# A helical minibinder on a HicB family protein

The binder covered a mixed surface on a HicB family protein from Gammaproteobacteria: strands with exposed hydrophobic side chains, the helix beside them, and loops rich in acidic residues. The 63-residue minibinder lay across this surface with its first two helices.

Target sequence: MLQRYPVDLTLAEDGTIVAQAVDLPEALTFGDTEAEALATVRDALHVALTGYLEDRRDIPAPSRPKRGQQSIALDPTTALKLGIYRGMREHGITQAALAEQLAIDARQVRRILDLDHNTRLDHLEAALAVVGKRLVIDLVDRVA

Starting binder: MTELERLAERALVYYRRRLRYWRRRGSKRYARLKPHFRRLVRQLRRNLSDEAVRRIFERARRR

Predicted complex (target, then binder):
Amino acid sequence: MLQRYPVDLTLAEDGTIVAQAVDLPEALTFGDTEAEALATVRDALHVALTGYLEDRRDIPAPSRPKRGQQSIALDPTTALKLGIYRGMREHGITQAALAEQLAIDARQVRRILDLDHNTRLDHLEAALAVVGKRLVIDLVDRVA
Amino acid sequence: MTELERLAERALVYYRRRLRYWRRRGSKRYARLKPHFRRLVRQLRRNLSDEAVRRIFERARRR
């Protein structure tokens, strides 16, 4: 359920920031500032997660952040697609079964599970329902 | 072996395998992953001797 992955940021001798996603070692990259390193590792994490979906692997759950760790949020759409994917694996629902239950073709199912494809929210909600999940959205004020 | 070297070796195993796979398939994800690999290589060369870099690459290749 959590959409945030903890990240270790480490200052290298040359002043470069090393960013490593704690739960997906594949997401290791660099930036010249903390902000750049966080943005860069978010992208590296996104790409790593794409690989997990393509390989039909279990996606590591986010650890709780430890003191001194930062975290990165996934895009809402990416988080919903991961929720659909995890729900499919939890319940043994194949892509073919999802297509049948939604009355859509295989290409549309691949798009739903493609982290780089813009999928309409109503399509995401329909897929979530198939895997027994309900979407709840909460908006909070930004802290200045 | 420093923590950076350990993390880098693990990341290199991933990057080499995934880059080869996506290149072979003509996937647009190759272009998205490659900058992270290039940043890793650049960083290793800035912080380590050529010999240390070669050892890390060799260990990653064997895995």

Every structure and every effect of a sequence change described here was computed rather than measured. Each round mutated the parent, meaning the best binder up to that point.

## The target's helix and its acidic rim

Round 1 made W22S/H36K/R39W. Binder W22 had lain against target V47 and hydrogen-bonded to target E54. Binder H36 had bonded to target T29 and D43, and binder R39 had rested on target F30 and T40. Predicted binding was far weaker than the parent's. No reliable pose emerged, so the cause was unclear, though serine gave up a large ring and lysine replaced a compact bonding group.

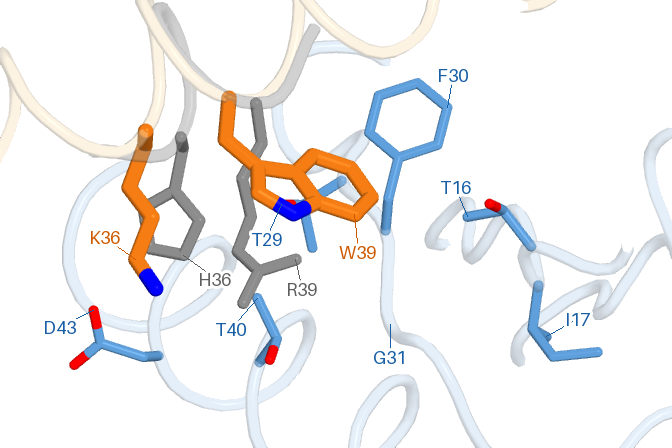
H36K and R39W laid onto the parent's pose near target T29, F30, T40 and D43, with old side chains gray, new ones orange and target residues blue. Each close-up shows one of several predicted models, with close polar atoms joined by dashes; the description keeps to bonds found in a majority of the models.

Round 2 tried L7N/Y14H/L40P, at binder residues that had touched target Q20, E26 with A48, and F30, respectively. The mutations likely made this a far looser binder. The complex could not be modelled with confidence. Proline was a natural suspect because it disrupts helices, but it was not tested alone.

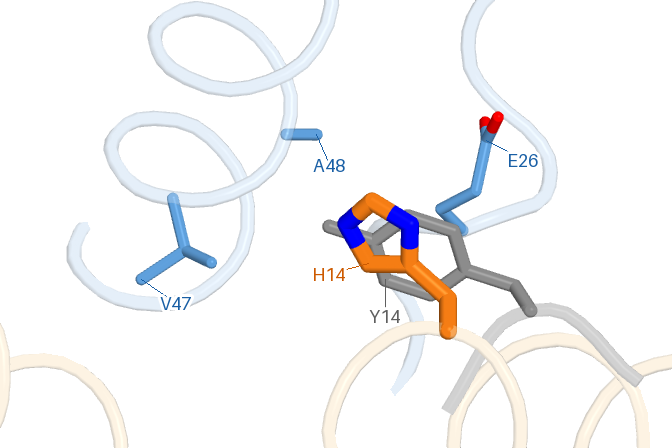
Y14H beside target E26, V47 and A48.

Round 3 introduced R29Y/Q43L in the second helix. Binder R29 had formed salt bridges with target E54, D114 and D116, while binder Q43 had hydrogen-bonded to target D14 and T16. The variant was predicted to bind far more tightly and became the parent. The tyrosine lay against target T50, E54 and D116 and bonded to D114, which also gained a salt bridge from binder K28. The leucine settled on target V18 and F30. Burying nonpolar surface may have been worth more than the exposed polar pairings, though neither mutation could be credited alone.

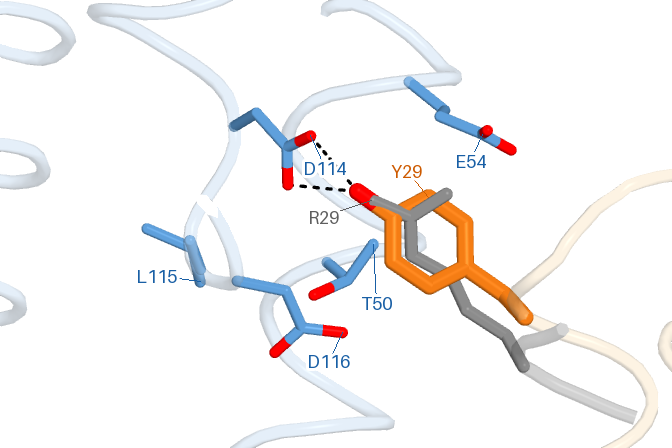
R29Y among target T50, E54, D114 and D116.

Round 4 combined L7A/Y29F. Binder L7 had only grazed target Q20 and L28, and binder Y29 had held the hydrogen bond to target D114. Modelled binding fell sharply. The alanine remained peripheral, while the phenylalanine sat against target V47, T50 and G51, and binder W22 lost its bond to target E54. The missing hydroxyl had plausibly kept the ring facing the acidic loop.

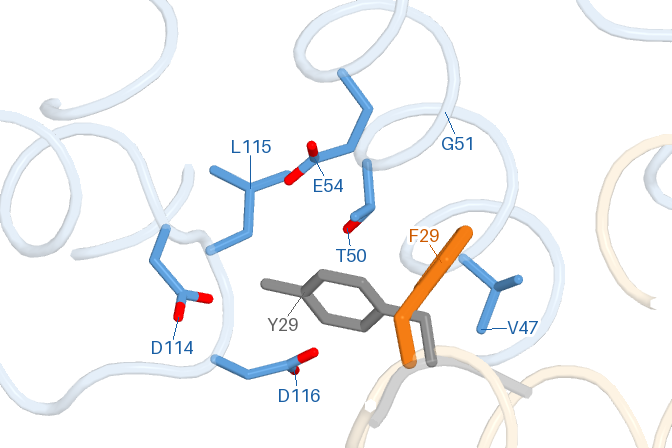
Y29F with target V47, T50, G51, E54 and D114.

Round 5 made R10M/Y15F/R32K. Binder R10 had touched target P25, binder Y15 had bonded to the backbone of target E26, and binder R32 had bridged target D43 and D116. The result was likely a much looser binder than the parent. Methionine still reached target P25, but the other replacements held no stable contact and the pose shifted. Phenylalanine lacks the bonding hydroxyl, and lysine probably could not span the aspartates as arginine's broad head had.

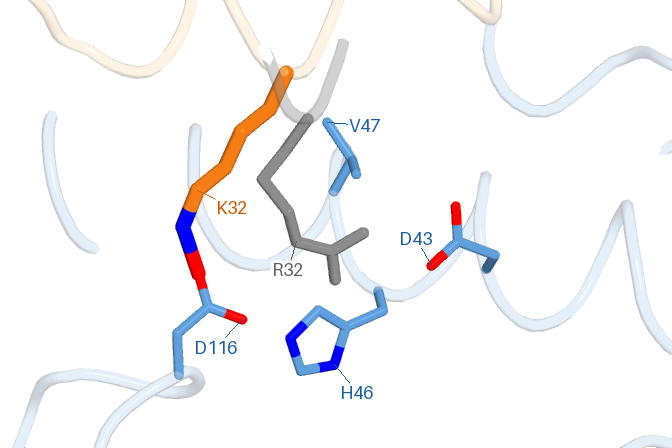
R32K near target D43, V47 and D116.

Round 6 tested Y14W/W22Y/L33V. Binder Y14 had rested on target E26, binder W22 on target V47, G51 and E54, and binder L33 on target V47. This variant was expected to bind more tightly and replaced the parent. The new tryptophan reached target A48 as well as E26, the tyrosine only brushed the target's helix, and the valine kept its contact. Binder H36 also gained target V47. The larger ring at position 14 may have filled space better, with the smaller neighbours letting the helices settle.

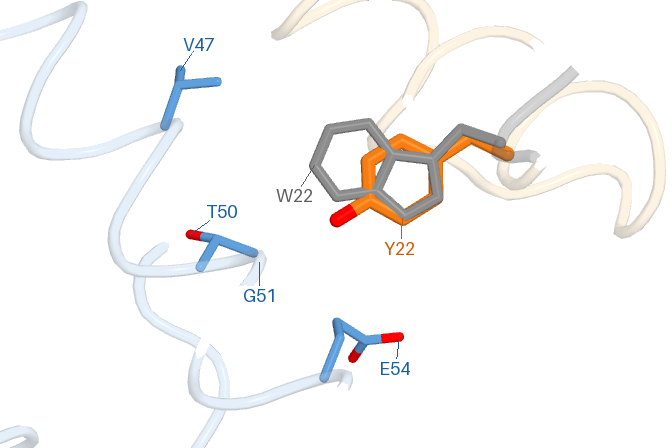
W22Y beside target V47, T50, G51 and E54.

## The strands and the adjoining helix face

Round 7 brought L7A/N47L/R54A. Binder L7 had touched target Q20, binder N47 had skimmed target A12, D14 and T16, and binder R54, in the third helix, had no lasting contact. Predicted binding tightened, and all three mutations were carried forward. The new leucine packed against target A12, binder L43 extended to target L28 and T29, and binder R46 reached target F30 while losing its salt bridge to target D14. The alanines made little or no contact. Fuller hydrophobic cover of the strands was the likely gain. L7A's presence here also pointed to Y29F as the main problem in round 4.

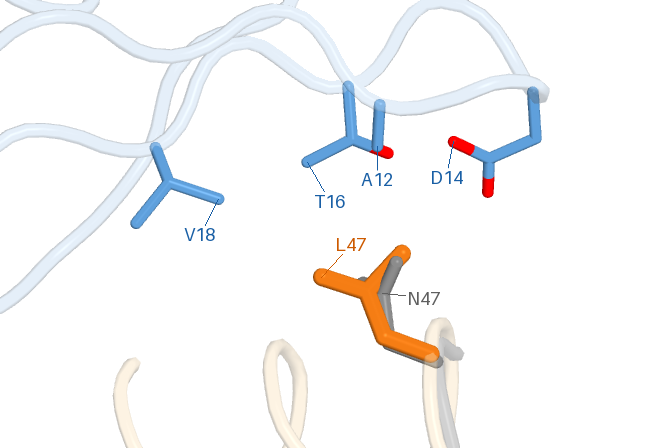
N47L over target A12, D14, T16 and V18.

Round 8 made R32K/L40V/R46S. Binder R32 had paired with target D43 and D116, binder L40 had covered target L28, and binder R46 had engaged target T16, F30 and D32. These mutations likely loosened binding greatly. Lysine touched target D116 without either salt bridge, valine scarcely reached target L28, and serine bonded to target D14 instead. Each replacement seemed too short for the original job, and the lysine result echoed round 5.

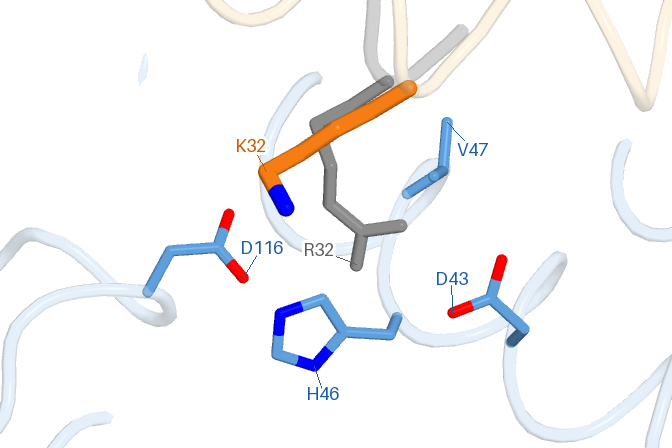
R32K with target D43, H46, V47 and D116.

Round 9 tried A11K/Y22H/L43T. Binder A11 had sat against target E26 and L28, binder Y22 against target E54, and binder L43 across target V18, L28, T29 and F30. The variant was predicted to bind far less tightly. It had no dependable pose to inspect. Lysine may have crowded a close approach, and threonine offered less hydrophobic surface to the strands.

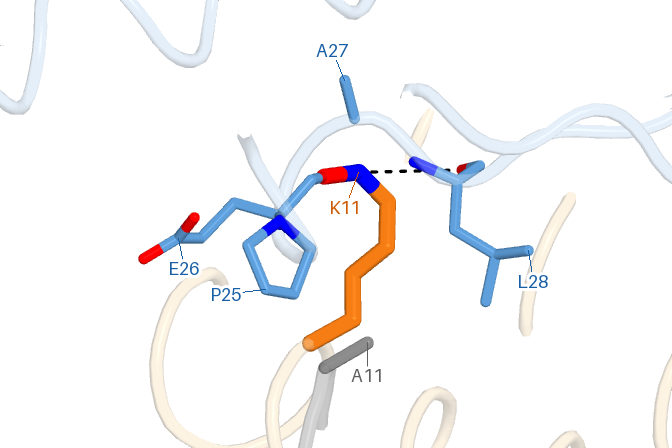
A11K near target P25, E26, A27 and L28.

Round 10 paired R18F/H36D. Binder R18 had lain over target G51 and formed a salt bridge with D55, while binder H36 had bonded to target D43 and touched A44 and V47. Computed binding dropped steeply. The binder could not be placed confidently. The chemistry suggested two costs: a lost charge pair, and an aspartate facing another aspartate.

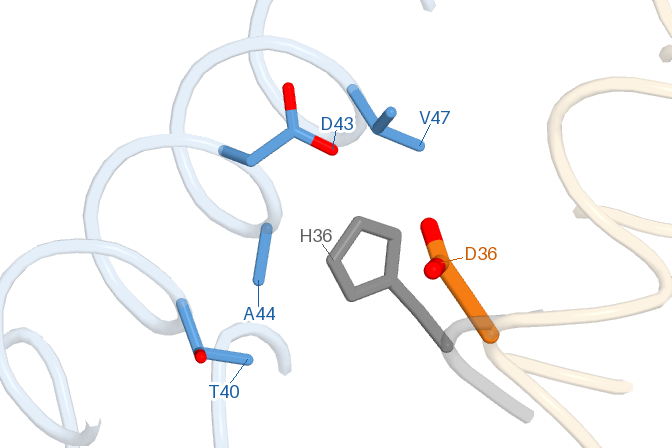
H36D laid onto the parent's pose beside target T40, D43, A44 and V47.

Round 11 introduced R18Q/L40A/R42Y, where the binder's residues had met target G51 with D55, L28, and F30, respectively. The outcome was likely a far looser binder. Tyrosine kept the contact with target F30, but glutamine and alanine hardly reached their partners. Losing both the salt bridge and the leucine's bulk probably explained much of the drop.

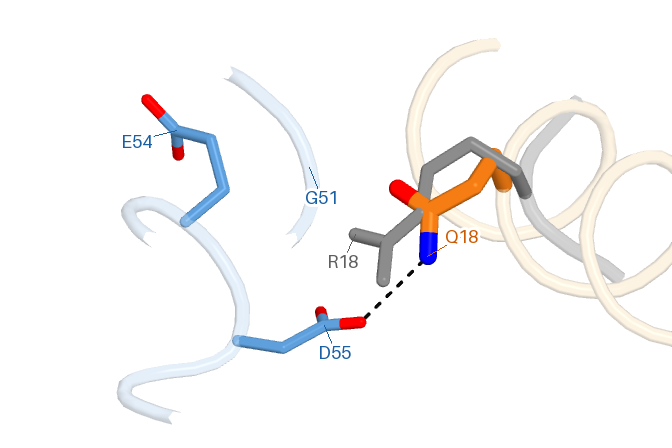
R18Q near target G51, E54 and D55.

Round 12 tested R18Q/Y22F/R42Q. In the parent, binder R18 had paired with target D55, binder Y22 had leaned on target E54, and binder R42 on target F30. The variant was expected to bind less tightly than the parent. Glutamine 18 hydrogen-bonded to target D55, and the other replacements kept their contacts. A neutral bond may have been an incomplete substitute for the salt bridge. Since round 11 shared R18Q and fell further, L40A or R42Y had probably added a cost there.

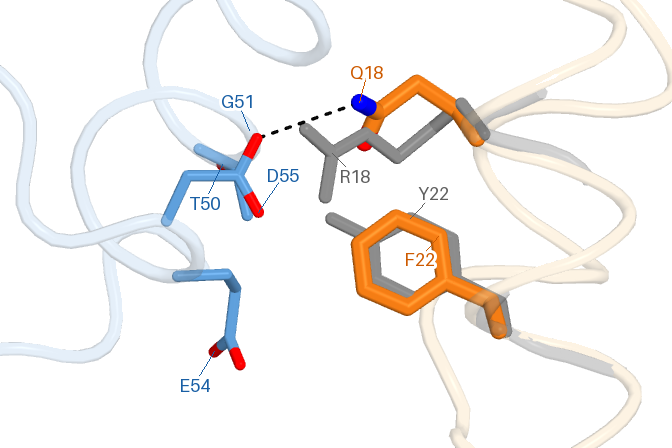
R18Q and Y22F along target T50, G51, E54 and D55.

## Around target E26, L28 and F30

Round 13 made A11L/Y15F/R46N. Binder A11 had fitted against target E26 and L28, binder Y15 had bonded to the target's E26 backbone, and binder R46 had reached target T16, F30 and D32. Predicted binding was much weaker. No trustworthy pose resulted. Added bulk at position 11, the missing hydroxyl and the lost charge were all possible causes.

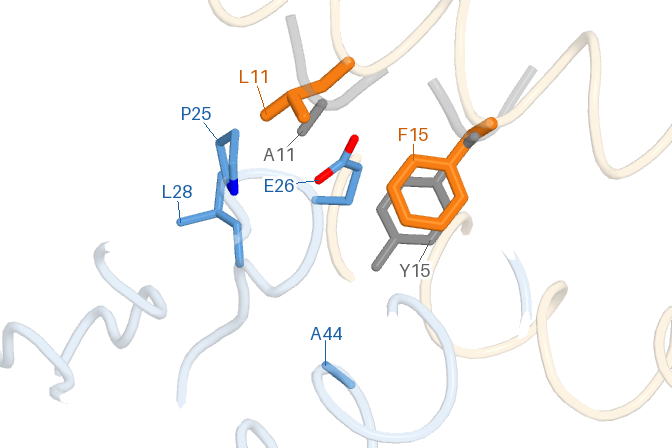
A11L and Y15F near target P25, E26 and L28.

Round 14 combined L4W/R18N/L43M. Binder L4 had grazed target V18, binder R18 had paired with target D55, and binder L43 had covered target V18 and L28 through F30. Together they likely made a far looser binder. Methionine retained the leucine's partners, tryptophan only skimmed target L28, and asparagine fell short of a bond to target D55. That lost salt bridge was a plausible cost, although the binder also lost packing on target A12 and at its own A11.

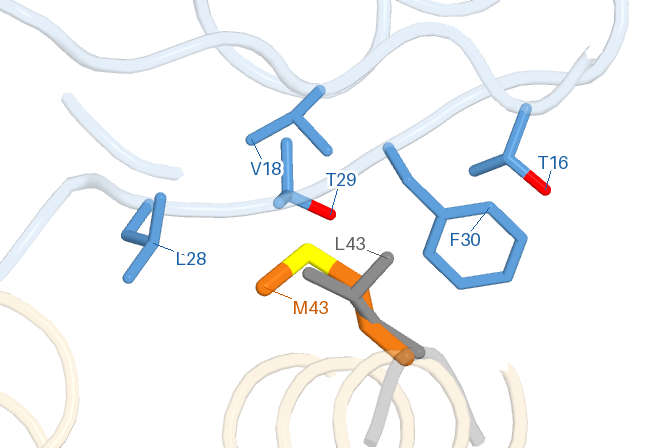
L43M over target V18, L28, T29 and F30.

Round 15 tried A7V/R39F. Binder A7 had been marginal, near target Q20 and L28. Binder R39 had packed against target F30 and T40, bonded to the F30 backbone and paired with target E36. The variant was predicted to bind less tightly. Valine gained target Q20, but binder A11 lost target L28. Phenylalanine preserved the arginine's packing without its polar bonds, which suggested that packing alone was insufficient there.

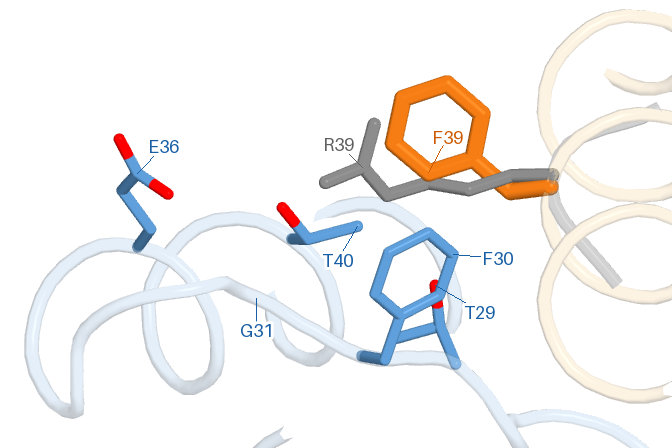
R39F beside target F30, E36 and T40.

Round 16 introduced A7Y/A11R/L40F. All three binder positions had lain near target L28, with A7 also brushing target Q20 and A11 touching target E26. Modelled binding weakened greatly. Tyrosine bonded to target Q20 and the P25 backbone, phenylalanine kept target L28, and arginine kept only target E26. Meanwhile binder W14 lost target A48 and binder Y15 lost its backbone bond. The extra bulk may have pushed the first helix out of its seat.

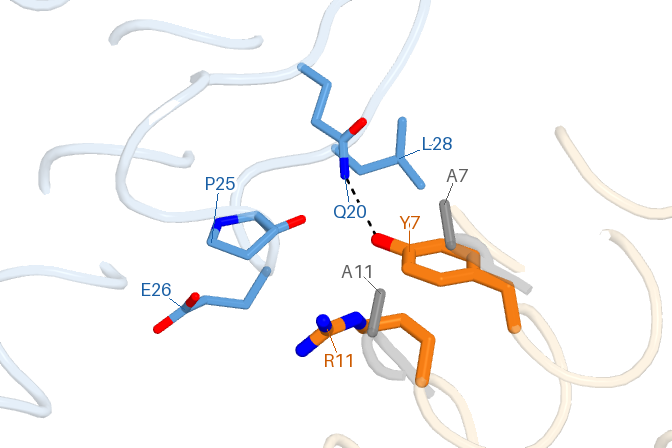
A7Y and A11R around target Q20, P25, E26 and L28.

Round 17 made K28R/L40H/R42P. Binder K28 had formed a salt bridge with target D114, while binder L40 and R42 had rested on target L28 and F30. The variant was likely a much looser binder. Its placement was too uncertain to interpret. Arginine conserved the charge, so suspicion fell on the proline within the helix and the polar histidine facing a leucine.

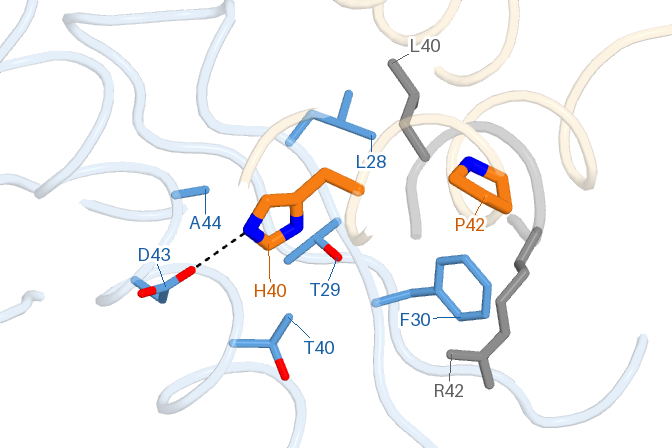
L40H and R42P near target L28, T29, F30 and T40.

Round 18 paired R10V/A11E. Binder R10 had just reached target P25, and binder A11 had sat against target E26 and L28. This variant was expected to bind far less tightly. Valine made no lasting contact, and glutamate kept the alanine's partners. The contacts explained little, but placing an acid against target E26, while removing a nearby positive charge, was probably unfavorable.

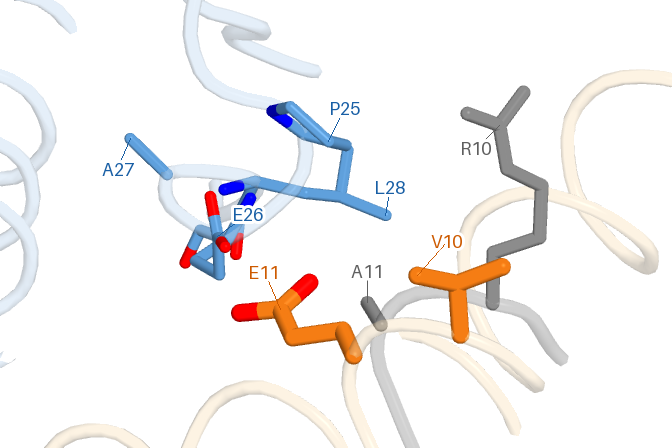
R10V and A11E beside target P25, E26 and L28.

Round 19 tested A8T/R39D/L47Y. Binder A8 had brushed target L28, binder R39 had bonded to target E36 and the F30 backbone, and binder L47 had covered target A12. Predicted binding fell far below the parent's. Threonine stayed marginal, tyrosine barely met target A12, and aspartate kept only packing against target F30. Charge reversal near target E36 and poorer cover of the strand were the likely costs.

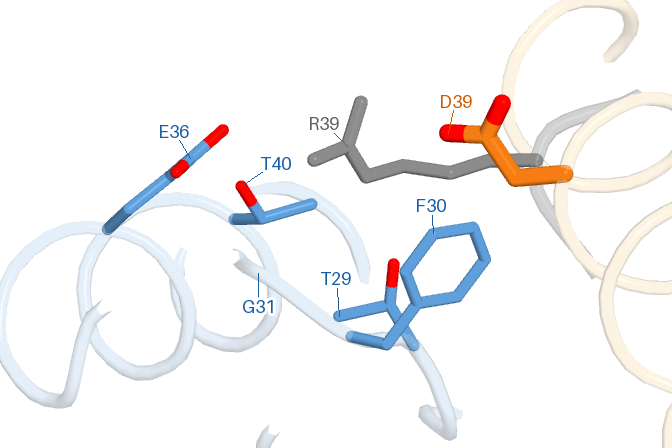
R39D near target F30, E36 and T40.

## What the target wanted from a binder

The best design came from round 7 and carried L7A/Y14W/W22Y/R29Y/L33V/Q43L/N47L/R54A. It had a confidently modelled interface and was predicted to bind far more tightly than the starting binder.

Final binder: MTELERAAERALVWYRRRLRYYRRRGSKYYARVKPHFRRLVRLLRRLLSDEAVARIFERARRR

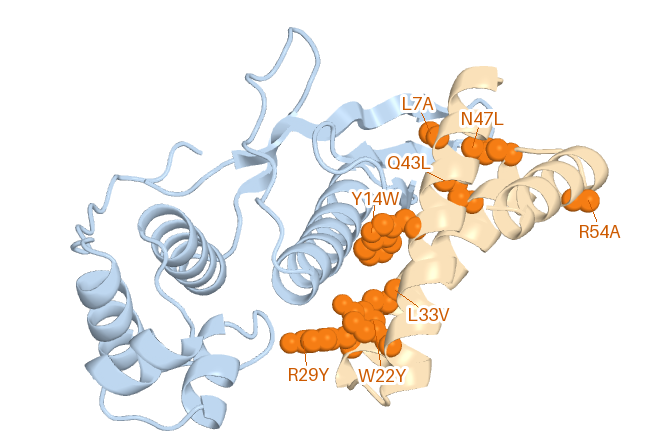
The final complex, with the target pale blue, the binder pale orange and the side chains that differ from the start as orange spheres.

Because mutations always came in groups, preferences at single positions remained inferences. On the strands, the predictions favored leucines at binder positions 40, 43 and 47, covering target A12, V18, L28 and F30. Along the first helix, they favored a small alanine at 11 against target E26 and L28, tryptophan at 14 reaching target A48, and tyrosine at 15 bonding to the target's backbone.

Around the target's helix and acidic loops, they favored long basic side chains: binder R18 for target D55, R32 for target D43 and D116, R39 for target E36, and R46 for target D32. Binder H36 suited target D43, and tyrosines at 22 and 29 lay against target E54, the latter bonding to target D114 alongside binder K28.

The predictions argued against enlarging binder position 11, shrinking or adding polarity to the strand-facing leucines, removing tyrosine hydroxyls, and replacing those arginines, even with lysine at 32. Prolines in the second helix and acids facing the target's carboxylates were also best avoided.